The target was a bacterial plasmid stabilization system protein, and the binder was a nanobody. The chemical problem was a mixed surface. Target helices presented oily side chains (Phe11, Phe15, Ile19, Ile32, Ile39) closely interleaved with charged ones (Glu9, Lys13, Lys16, Glu20, Glu36), so a binder had to cover grease without stranding charge. Structures and outcomes alike were computed: each effect is a prediction model's reading of the interface, and no experiment has confirmed any of them.

Target sequence: MGRKIVASEEFHKEFKELIERYVPKRRMNKLILKYETLIKILVDEGEKAITQPYFEKLKGTGDVELYSLRLEKKNPNIRIIFSFWKNHVVLLSAFLEKEVSDYDKAIDKAKKRSSNLHL

Starting nanobody, the first parent: QVQLVESGGGLVQAGGSLRLSCVVSGSNYSPSSAGWYRQAPGKQRELVAAIKYSGSTNYVDSVKGRFTISKDNAKKTVYLQMNSLKPEDTADYFCNLRPLVVPGEQVWGQGTQVTVSS

In silico complex, binder last:
């Protein structure tokens, strides 16, 4: 059976603002479809999905196991940080990756949001 | 949570017009798509019109040219303008939203009855 998706209001606002600001209108529907496809893979396969090229387990994240999803590779380079918790896929932060420090900032946000998630 | 509040249904004579409204209330819900469905007695629920995040639209053939779906993002409202109504348009009309962030979880309204008399 598939997993449930959990996302905070902060993630909802953050993801919406990111795609509206950086994704051209002509590519928006295709990007949303790709997002939905990747999320369905996570729902259906859970941690087994991490073997696919769109997903990556992050190193050095401390107490929290965090993963990254590549929504777009270039123009824009959009990533989502997420985790697994019980039978949930937990969406934690979304960002435009231009520099390594963008990743560090997104991980910090994800850790904070994760620490407040006890469903 | 997100709620859908529909209005605008009623009784109208053939050839008339109605405008359905679907107001989205609740948290920071941003739909990836919205649509109107209808269900006549004894029939399956069918898509009537849809509008995507980008603003692109599609319609079932039987309403093309007569119905127009639109949205007002500032008011978080989806509309269905129904012109040149026919008795076969008689049905319960339901607003539906697909969330941007949590795909696969659709939100439905309670429905509004449209009755077109000859």
């Amino acid at each position: 059976m598939g997993r449930k998706i959990v996302a905070s209001e902060e993630f909802h606002k953050e993801f919406k603002e990111l795609i509206e600001r950086y994704v051209p209108k002509r590519r928006m529907n295709k990007l949303i479809l790709k997002y939905e496809t990747l999320i369905k893979i996570l729902v259906d396969e859970g941690e087994k999905a991490i073997t696919q090229p769109y997903f990556e387990k992050l190193k050095g994240t401390g107490d929290v196991e965090l993963y990254s999803l590549r929504l777009e590779k270039k123009n824009p380079n959009i990533r989502i940080i997420f985790s697994f918790w019980k039978n949930h896929v937990v969406l934690l932060s979304a960002f435009l990756e231009k520099e390594v420090s963008d990743y560090d900032k997104a991980i910090d946000k994800a850790k904070k949001r994760s620490s407040n998630l006890h469903l | 949570q997100v709620q859908l509040v529909e209005s605008g249904g009623g009784l109208v004579q053939a050839g008339g017009s109605l405008r359905l409204s679907c107001v989205v209330s609740g948290s920071n819900y941003s739909p990836s798509s919205a649509g109107w469905y209808r269900q006549a007695p004894g029939k399956q629920r069918e898509l009537v019109a849809a509008i995507k995040y980008s603003g692109s639209t599609n319609y079932v053939d039987s309403v093309k040219g007569r119905f127009t779906i639109s949205k007002d993002n500032a008011k978080k409202t989806v509309y269905l303008q129904m012109n040149s109504l026919k008795p076969e348009d008689t049905a319960d009309y339901f607003c539906n939203l697909r969330p941007l962030v949590v795909p696969g979880e659709q939100v439905w309204g309670q429905g509004t009855q449209v009755t077109v008399s000859s």

Residues were numbered sequentially along each chain, not by an antibody scheme. In the starting model, binder Leu100, Val101, Val102 and Pro103 in CDR3 covered much of the oily surface. In CDR2, Tyr53 lay over Ile19, Met28 and Ile32 and hydrogen-bonded to Glu20, while Ser54 and Ser56 hydrogen-bonded to Asn29. In CDR1, Ser30 met Lys16 and Ser32 hydrogen-bonded to Glu36.

## Round 1: V101H

Predicted binding affinity following V101H turned out much lower, so the parent stayed. Val101, in CDR3, had rested against target Phe11 and His12, while its backbone hydrogen-bonded to Tyr35. With histidine there, the model no longer settled on a reliable placement. A likely reason is that histidine is larger and more polar than valine, a poor match for the oily side of this pocket.

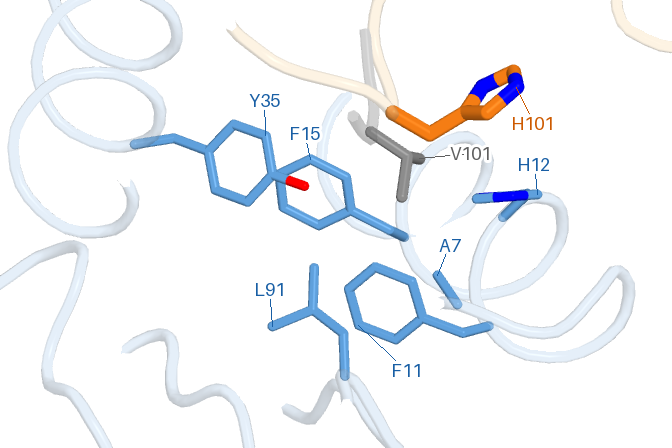
Close-up of V101H, with the old side chain in gray, the new one in orange and target residues including Phe11, His12 and Tyr35 in blue. Dashes in these pictures mark polar contacts in a single prediction; the description keeps to bonds found in a majority of the models.

## Round 2: N28T, K52H, P99N

Flag on N28T, K52H and P99N together: possible affinity gain, by prediction. The triple mutant became the parent. In CDR1, Asn28 had only brushed Glu9, His12 and Lys13; Thr28 hydrogen-bonded to Glu9. In CDR2, His52 touched Asn29 more lightly than Lys52 had, and in CDR3, Asn99 made slight contact with His12 where Pro99 had made none that lasted. Pro103 lost its contact with Ile5. The new bond to Glu9 may have helped, but the three mutations were not separated.

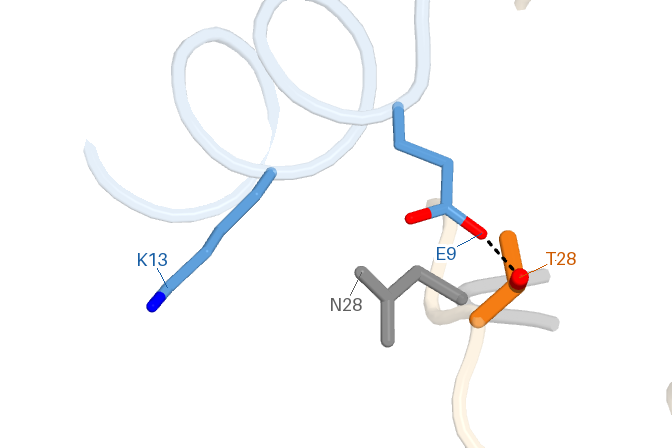
Close-up of N28T, with target residues Glu9 and Lys13.

## Round 3: N99E, L100F, V102I

The N99E, L100F and V102I changes, all in CDR3, seemed to hurt predicted binding, and the parent was kept. Glu99 lightly touched His12 and Glu36. Phe100 reached Phe15, Ile19, Ile32 and Tyr35, where Leu100 had rested on Ile32 alone, and Ile102 stayed on Ile5 as Val102 had. The contacts looked fuller, so they do not explain the loss; an acid placed near Glu36 is one possible cost.

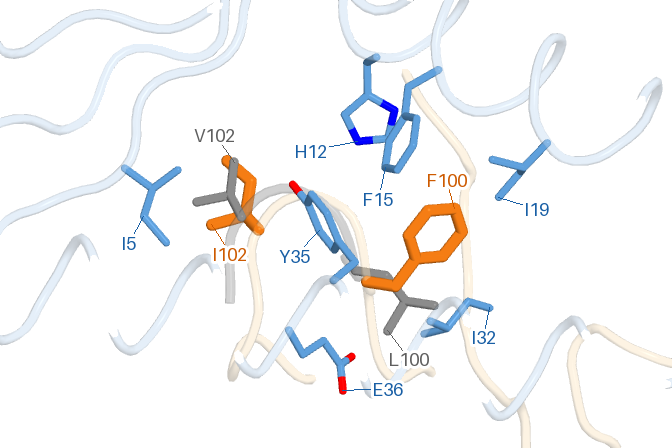
Close-up of L100F and V102I, with target residues including Ile5, Phe15, Ile32 and Tyr35.

## Round 4: Y29M, Y53N, S54A

With Y29M, Y53N and S54A, the binder was predicted to hold the target far less firmly. The parent was unchanged. Tyr29 had only grazed Lys16, but Tyr53 had covered Ile19, Met28 and Ile32 and bonded to Glu20, and Ser54 had bonded to Asn29. None of the three replacements had a dependable position in the new model. Asparagine offers little oily surface and alanine cannot hydrogen-bond through its side chain, which may account for some of the damage.

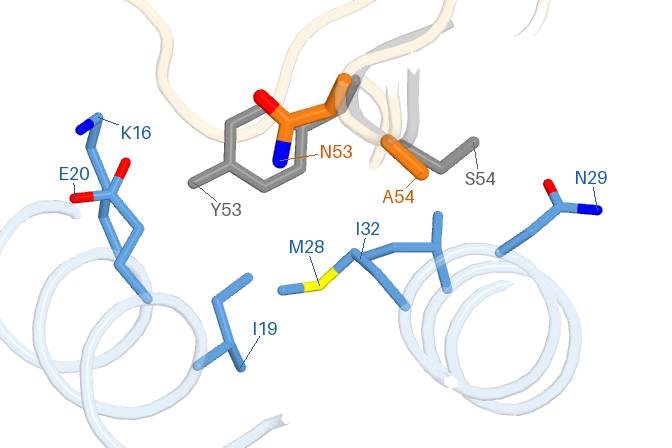
Close-up of Y53N and S54A, with the variant laid onto the earlier design's pose and target residues including Glu20, Met28, Asn29 and Ile32.

## Round 5: Y29F, S30I

The sequence containing Y29F and S30I was predicted to bind the target more tightly, and it became the parent. Both positions lie in CDR1. Phe29 gave up Tyr29's faint touch on Lys16, while Ile30 settled firmly against His12 and Lys16, which Ser30 had only skimmed. The probable benefit is isoleucine's larger oily surface, which can lie along the hydrocarbon part of a lysine, though the pair was tested only together.

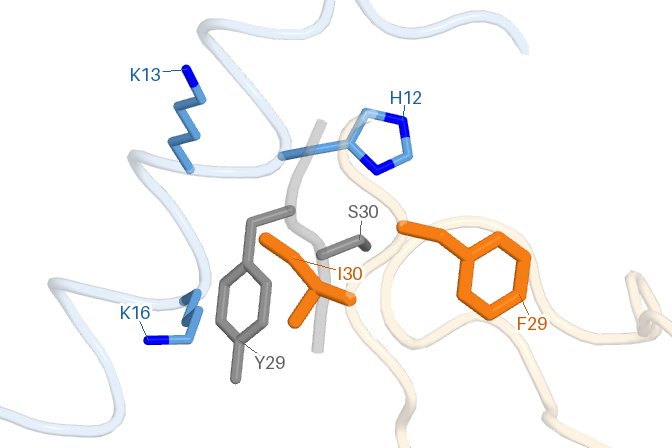
Close-up of S30I and Y29F, with target residues His12, Lys13 and Lys16.

## Round 6: I30F, L100E

Predicted affinity following I30F and L100E turned out much lower, leaving the parent in place. Ile30 had rested on His12 and Lys16, and Leu100 on Phe15, Lys16, Ile19 and Ile32. Neither new side chain could be placed with confidence. Glu100 would bring a negative charge to a largely oily patch, and the nearby Lys16 evidently did not make up for that in the model.

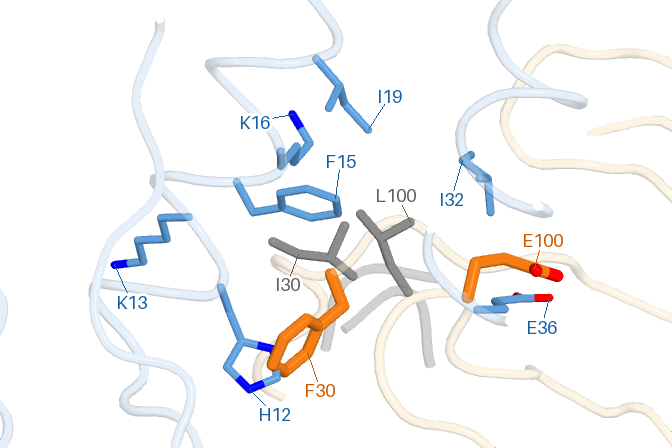
Close-up of I30F and L100E, with the variant laid onto the earlier design's pose and target residues including His12, Phe15, Lys16 and Ile32.

## Round 7: S54G, S56I, V102R

Flag on S54G, S56I and V102R: possible affinity loss, by prediction, and the parent carried on. In CDR2, Ser54 had bonded to Asn29 through both backbone and side chain; Gly54 kept only light contact. Ile56 exchanged Ser56's hydrogen bond to Asn29 for apolar contact. In CDR3, Arg102 stayed on Ile5 and gained a hydrogen bond to His12. Leu100 also let go of Lys16 and Ile19. The lost polar links to Asn29 probably outweighed the arginine's new one.

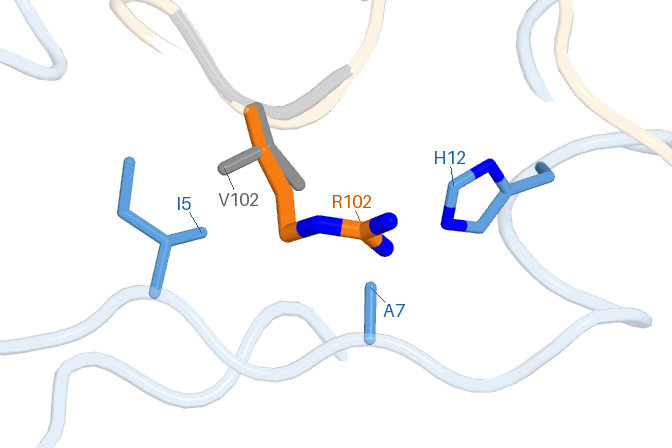
Close-up of V102R, with target residues Ile5, Ala7 and His12.

## Round 8: S32D, Y53W, V101N

The S32D, Y53W and V101N changes seemed to hurt predicted binding badly, and the parent remained. Ser32 had lightly touched Ile32 and Glu36, Tyr53 had covered the Ile19 and Met28 region, and Val101 had sat on Phe11 and His12. All three positions lost their defined contacts. Asp32 would face Glu36, like charge against like, and Asn101 is polar where valine was oily; either could have contributed.

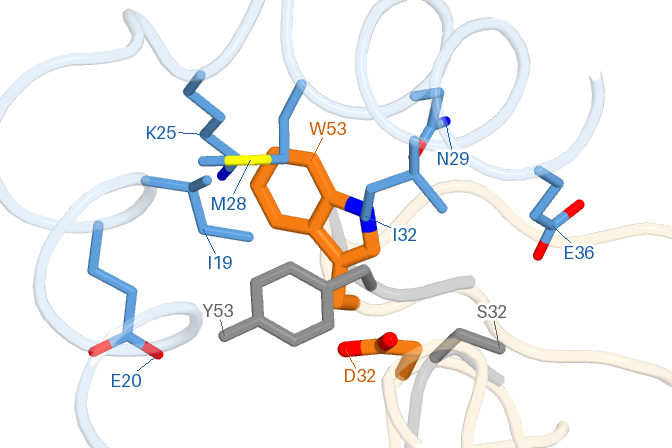
Close-up of Y53W and S32D, with the variant laid onto the earlier design's pose and target residues including Glu20, Met28, Ile32 and Glu36.

## Round 9: I30F, L100F

With I30F and L100F, the binder was predicted to hold the target less firmly, so the parent stood. Phe30 left His12 for Phe15, Lys16 and Ile19. Phe100 kept Phe15 and Ile32, added Leu31 and Tyr35, and dropped Lys16 and Ile19. Tyr53 meanwhile lost Ile19 and Ile32. The larger rings may have crowded their neighbor. Round 6 had the same parent and the same I30F, yet fell further, so phenylalanine was less costly than glutamate at position 100.

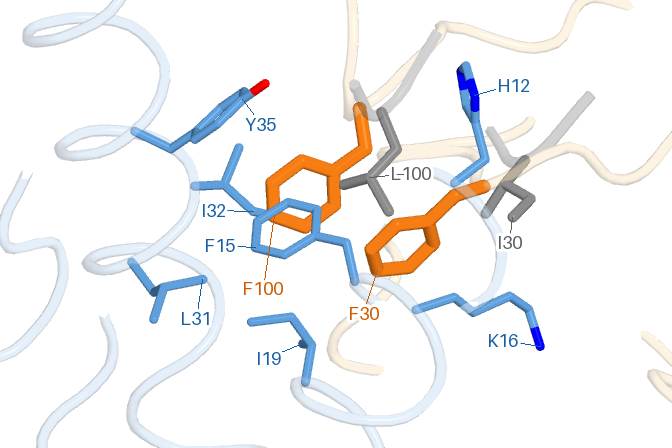
Close-up of L100F and I30F, with target residues including Phe15, Lys16, Ile19 and Tyr35.

## Round 10: I30V, S32T, Y53H

The sequence containing I30V, S32T and Y53H was predicted to bind the target much more loosely. The parent did not change. Val30 and Thr32 were modest substitutions in CDR1; His53 replaced the tyrosine that had covered Ile19, Met28 and Ile32 and bonded to Glu20. No trustworthy contacts remained at any of the three. Histidine's more polar ring may suit those oily neighbors poorly, but the mutations were not tested apart.

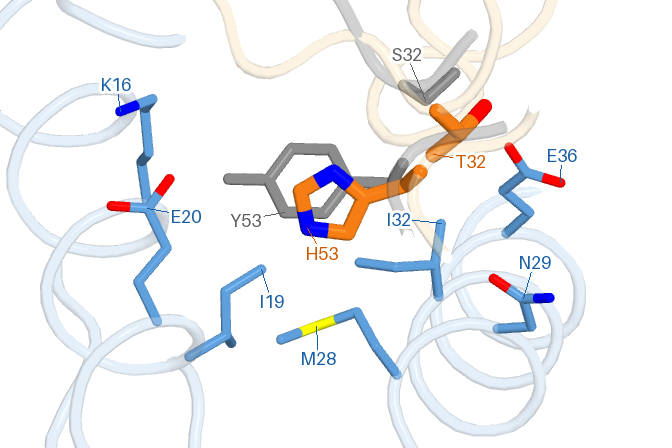
Close-up of Y53H and S32T, with target residues including Ile19, Glu20, Met28 and Glu36.

## Round 11: S54T, L100R

Predicted affinity following S54T and L100R turned out much lower, and the parent was retained. Ser54 had been doubly bonded to Asn29, and Leu100 had covered Phe15, Lys16, Ile19 and Ile32. Both sets of contacts dissolved. The arginine is the likelier problem, since it would put a positive charge among oily residues and close to Lys16.

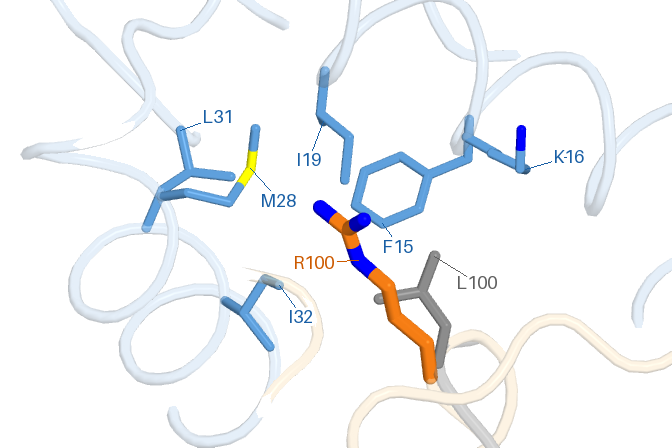
Close-up of L100R, with the variant laid onto the earlier design's pose and target residues including Phe15, Lys16, Ile19 and Ile32.

## Round 12: I30H, L100F, V101F

Flag on I30H, L100F and V101F: possible affinity loss, and a large one by prediction. The parent held. Ile30, Leu100 and Val101 had together covered His12, Lys16, Phe15 and Phe11, and the variant kept no clear arrangement of them. Three side chains changed shape at once, two to bulky rings side by side, so crowding is plausible.

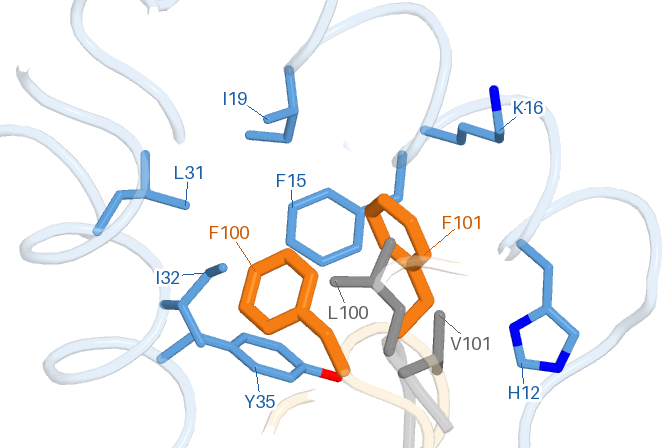
Close-up of V101F and L100F, with target residues including His12, Phe15, Ile32 and Tyr35.

## Round 13: I30L, S54D

The I30L and S54D changes seemed to hurt predicted binding, and the parent went forward as it was. Leu30 kept Lys16 but lost His12. Asp54 still hydrogen-bonded to Asn29 and also rested against it, yet Ser56 lost its own bond there. Leu100 moved onto Tyr35 and away from Lys16 and Ile19. Leucine is as oily as isoleucine, so the difference may lie in shape, though Asp54 could equally be responsible.

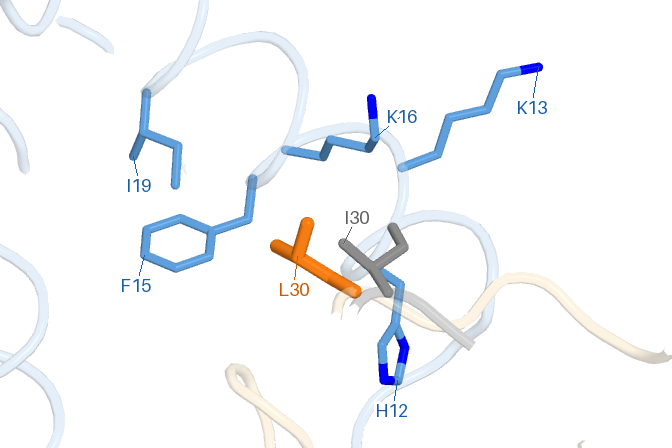
Close-up of I30L, with target residues including His12, Lys13 and Lys16.

## Round 14: Y53G

With Y53G, the binder was predicted to hold the target far less firmly, and the parent was kept. This mutation stood alone. Tyr53's cover over Ile19, Glu20, Met28 and Ile32 vanished along with its hydrogen bond to Glu20, and Gly53 made no lasting contact. The simplest inference is that this spot needs a side chain, which glycine lacks.

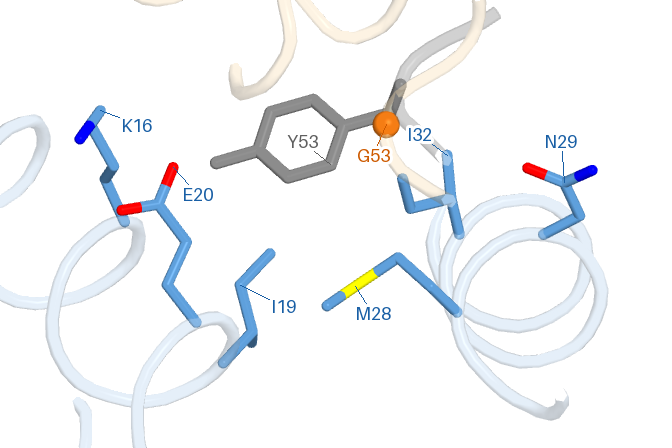
Close-up of Y53G, with target residues including Ile19, Glu20, Met28 and Ile32.

## Round 15: Y53L

The sequence containing Y53L was predicted to bind the target more tightly, and it became the parent. Again the mutation stood alone. Leu53 gave up Ile19 and the hydrogen bond to Glu20 but stayed on Glu20, Met28 and Ile32, and neighboring Ser54 gained contact with Met28. A compact, fully apolar side chain probably suits Met28 and Ile32 well enough to repay the lost bond.

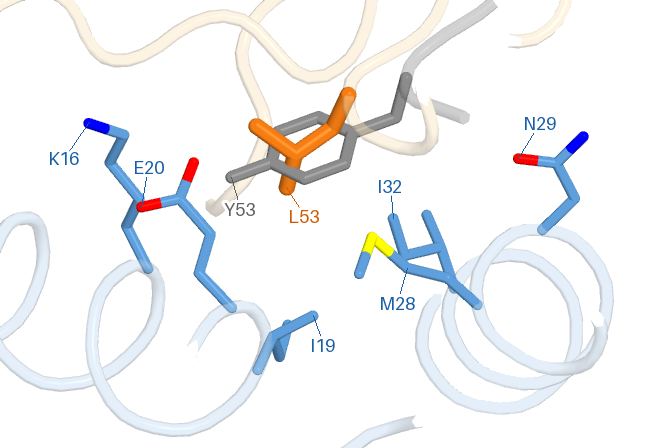
Close-up of Y53L, with target residues including Ile19, Glu20, Met28 and Ile32.

## Round 16: T28H, S56N, N99H

Predicted affinity following T28H, S56N and N99H turned out lower, so the parent stayed. His28 kept Thr28's hydrogen bond and contact with Glu9, and His99 touched His12 as lightly as Asn99 had. Asn56, however, only brushed Lys25 and Asn29, losing Ser56's hydrogen bond, and Pro103 came away from Tyr35. Those two losses are the visible candidates.

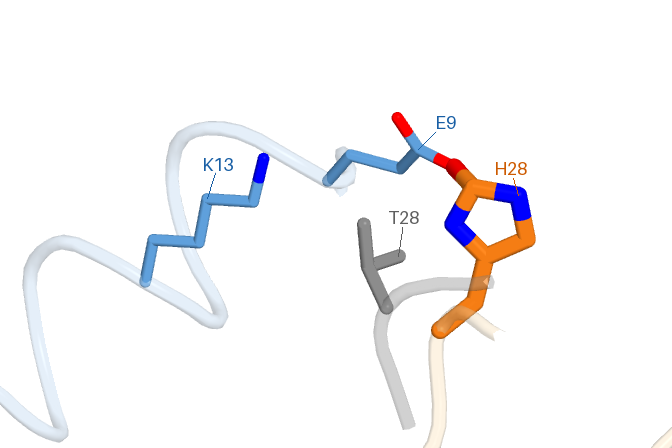
Close-up of T28H, with target residues Glu9 and Lys13.

## Round 17: S56V, L100G, V101I

Flag on S56V, L100G and V101I: possible affinity loss, again large by prediction. The parent was untouched. Ser56's bond to Asn29, Leu100's cover over Phe15, Lys16 and Ile32, and Val101's contacts with Phe11, His12 and Tyr35 all became uncertain. Gly100 would leave the oily patch bare, a reasonable partial explanation.

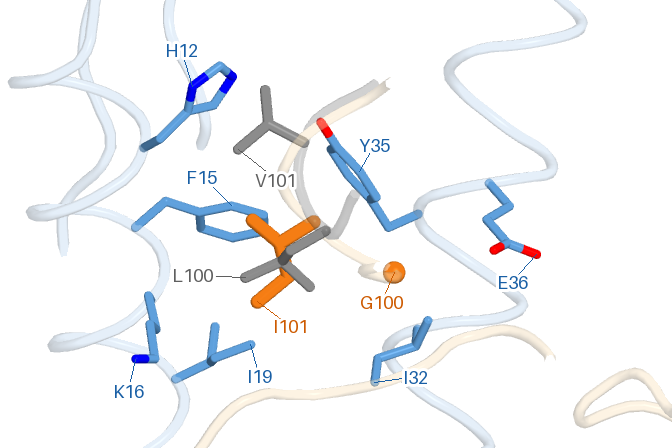
Close-up of V101I and L100G, with target residues including His12, Phe15, Ile32 and Tyr35.

## Round 18: T28D, R98K, V101I

The T28D, R98K and V101I changes seemed to hurt predicted binding severely, and the parent stood. Asp28 lost the hydrogen bond to Glu9 and only grazed His12, as expected if two acids repel. Lys98, like Arg98, made no steady contact. Ile101 kept all of Val101's contacts and added Phe15, so the contacts show no fault there.

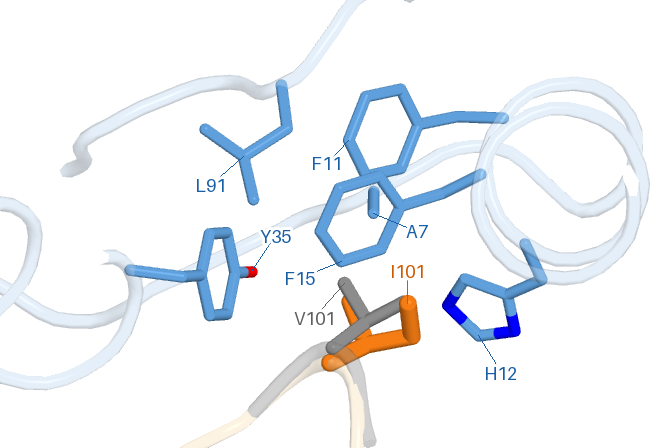
Close-up of V101I, with target residues including Phe11, His12, Phe15 and Tyr35.

## The design that stood

The best design was the parent from round 15, carrying N28T, Y29F, S30I, K52H, Y53L and P99N. Its predicted affinity was far higher than the starting nanobody's, and its modelled interface was confident.

Final sequence: QVQLVESGGGLVQAGGSLRLSCVVSGSTFIPSSAGWYRQAPGKQRELVAAIHLSGSTNYVDSVKGRFTISKDNAKKTVYLQMNSLKPEDTADYFCNLRNLVVPGEQVWGQGTQVTVSS

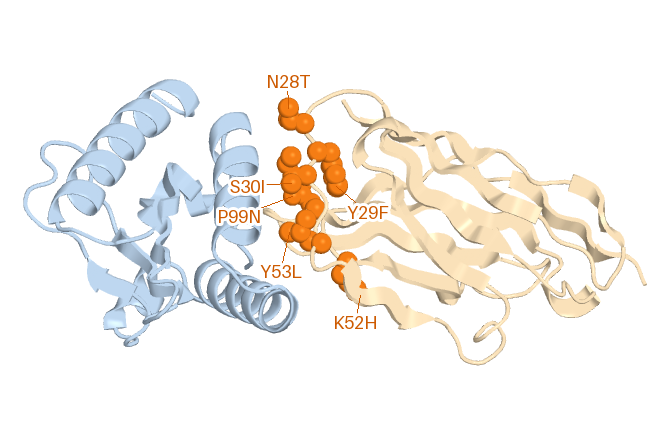
The whole final complex, with the target in pale blue, the binder in pale orange and the side chains that differ from the start as orange spheres.

## What this target wants from a binder

The predictions favor a compact, oily core ringed by a few polar links. Position 53 gave the clearest lesson, because two mutations were tested there alone: leucine was favored over tyrosine, and tyrosine over glycine, against Met28 and Ile32.

At position 101, valine is favored beside Phe11 and His12. Histidine failed there alone; asparagine, phenylalanine and isoleucine failed only in company, so the case against them is weaker. Leucine is favored at position 100, over Phe15, Lys16 and Ile32. Every variant containing a replacement there lost, and glutamate did worse than phenylalanine in otherwise matching sequences.

Isoleucine at position 30 suits His12 and Lys16, although it arrived together with Phe29, and its replacements were always tested with other changes. Small apolar residues also serve at 102, against Ile5, and at 103, where the proline against Tyr35, Glu36 and Ile39 was never varied.

Around this core, the predictions favor threonine at 28, bonding to Glu9, and serines at 54 and 56, bonding to Asn29. The evidence is shared with other mutations in each case. What to avoid, with the same caution, is charge in the oily center, acids facing Glu9 or Glu36, and the loss of side chain cover at 53 or 100. Added contacts alone are no guide: several variants gained some and were still predicted to bind less well.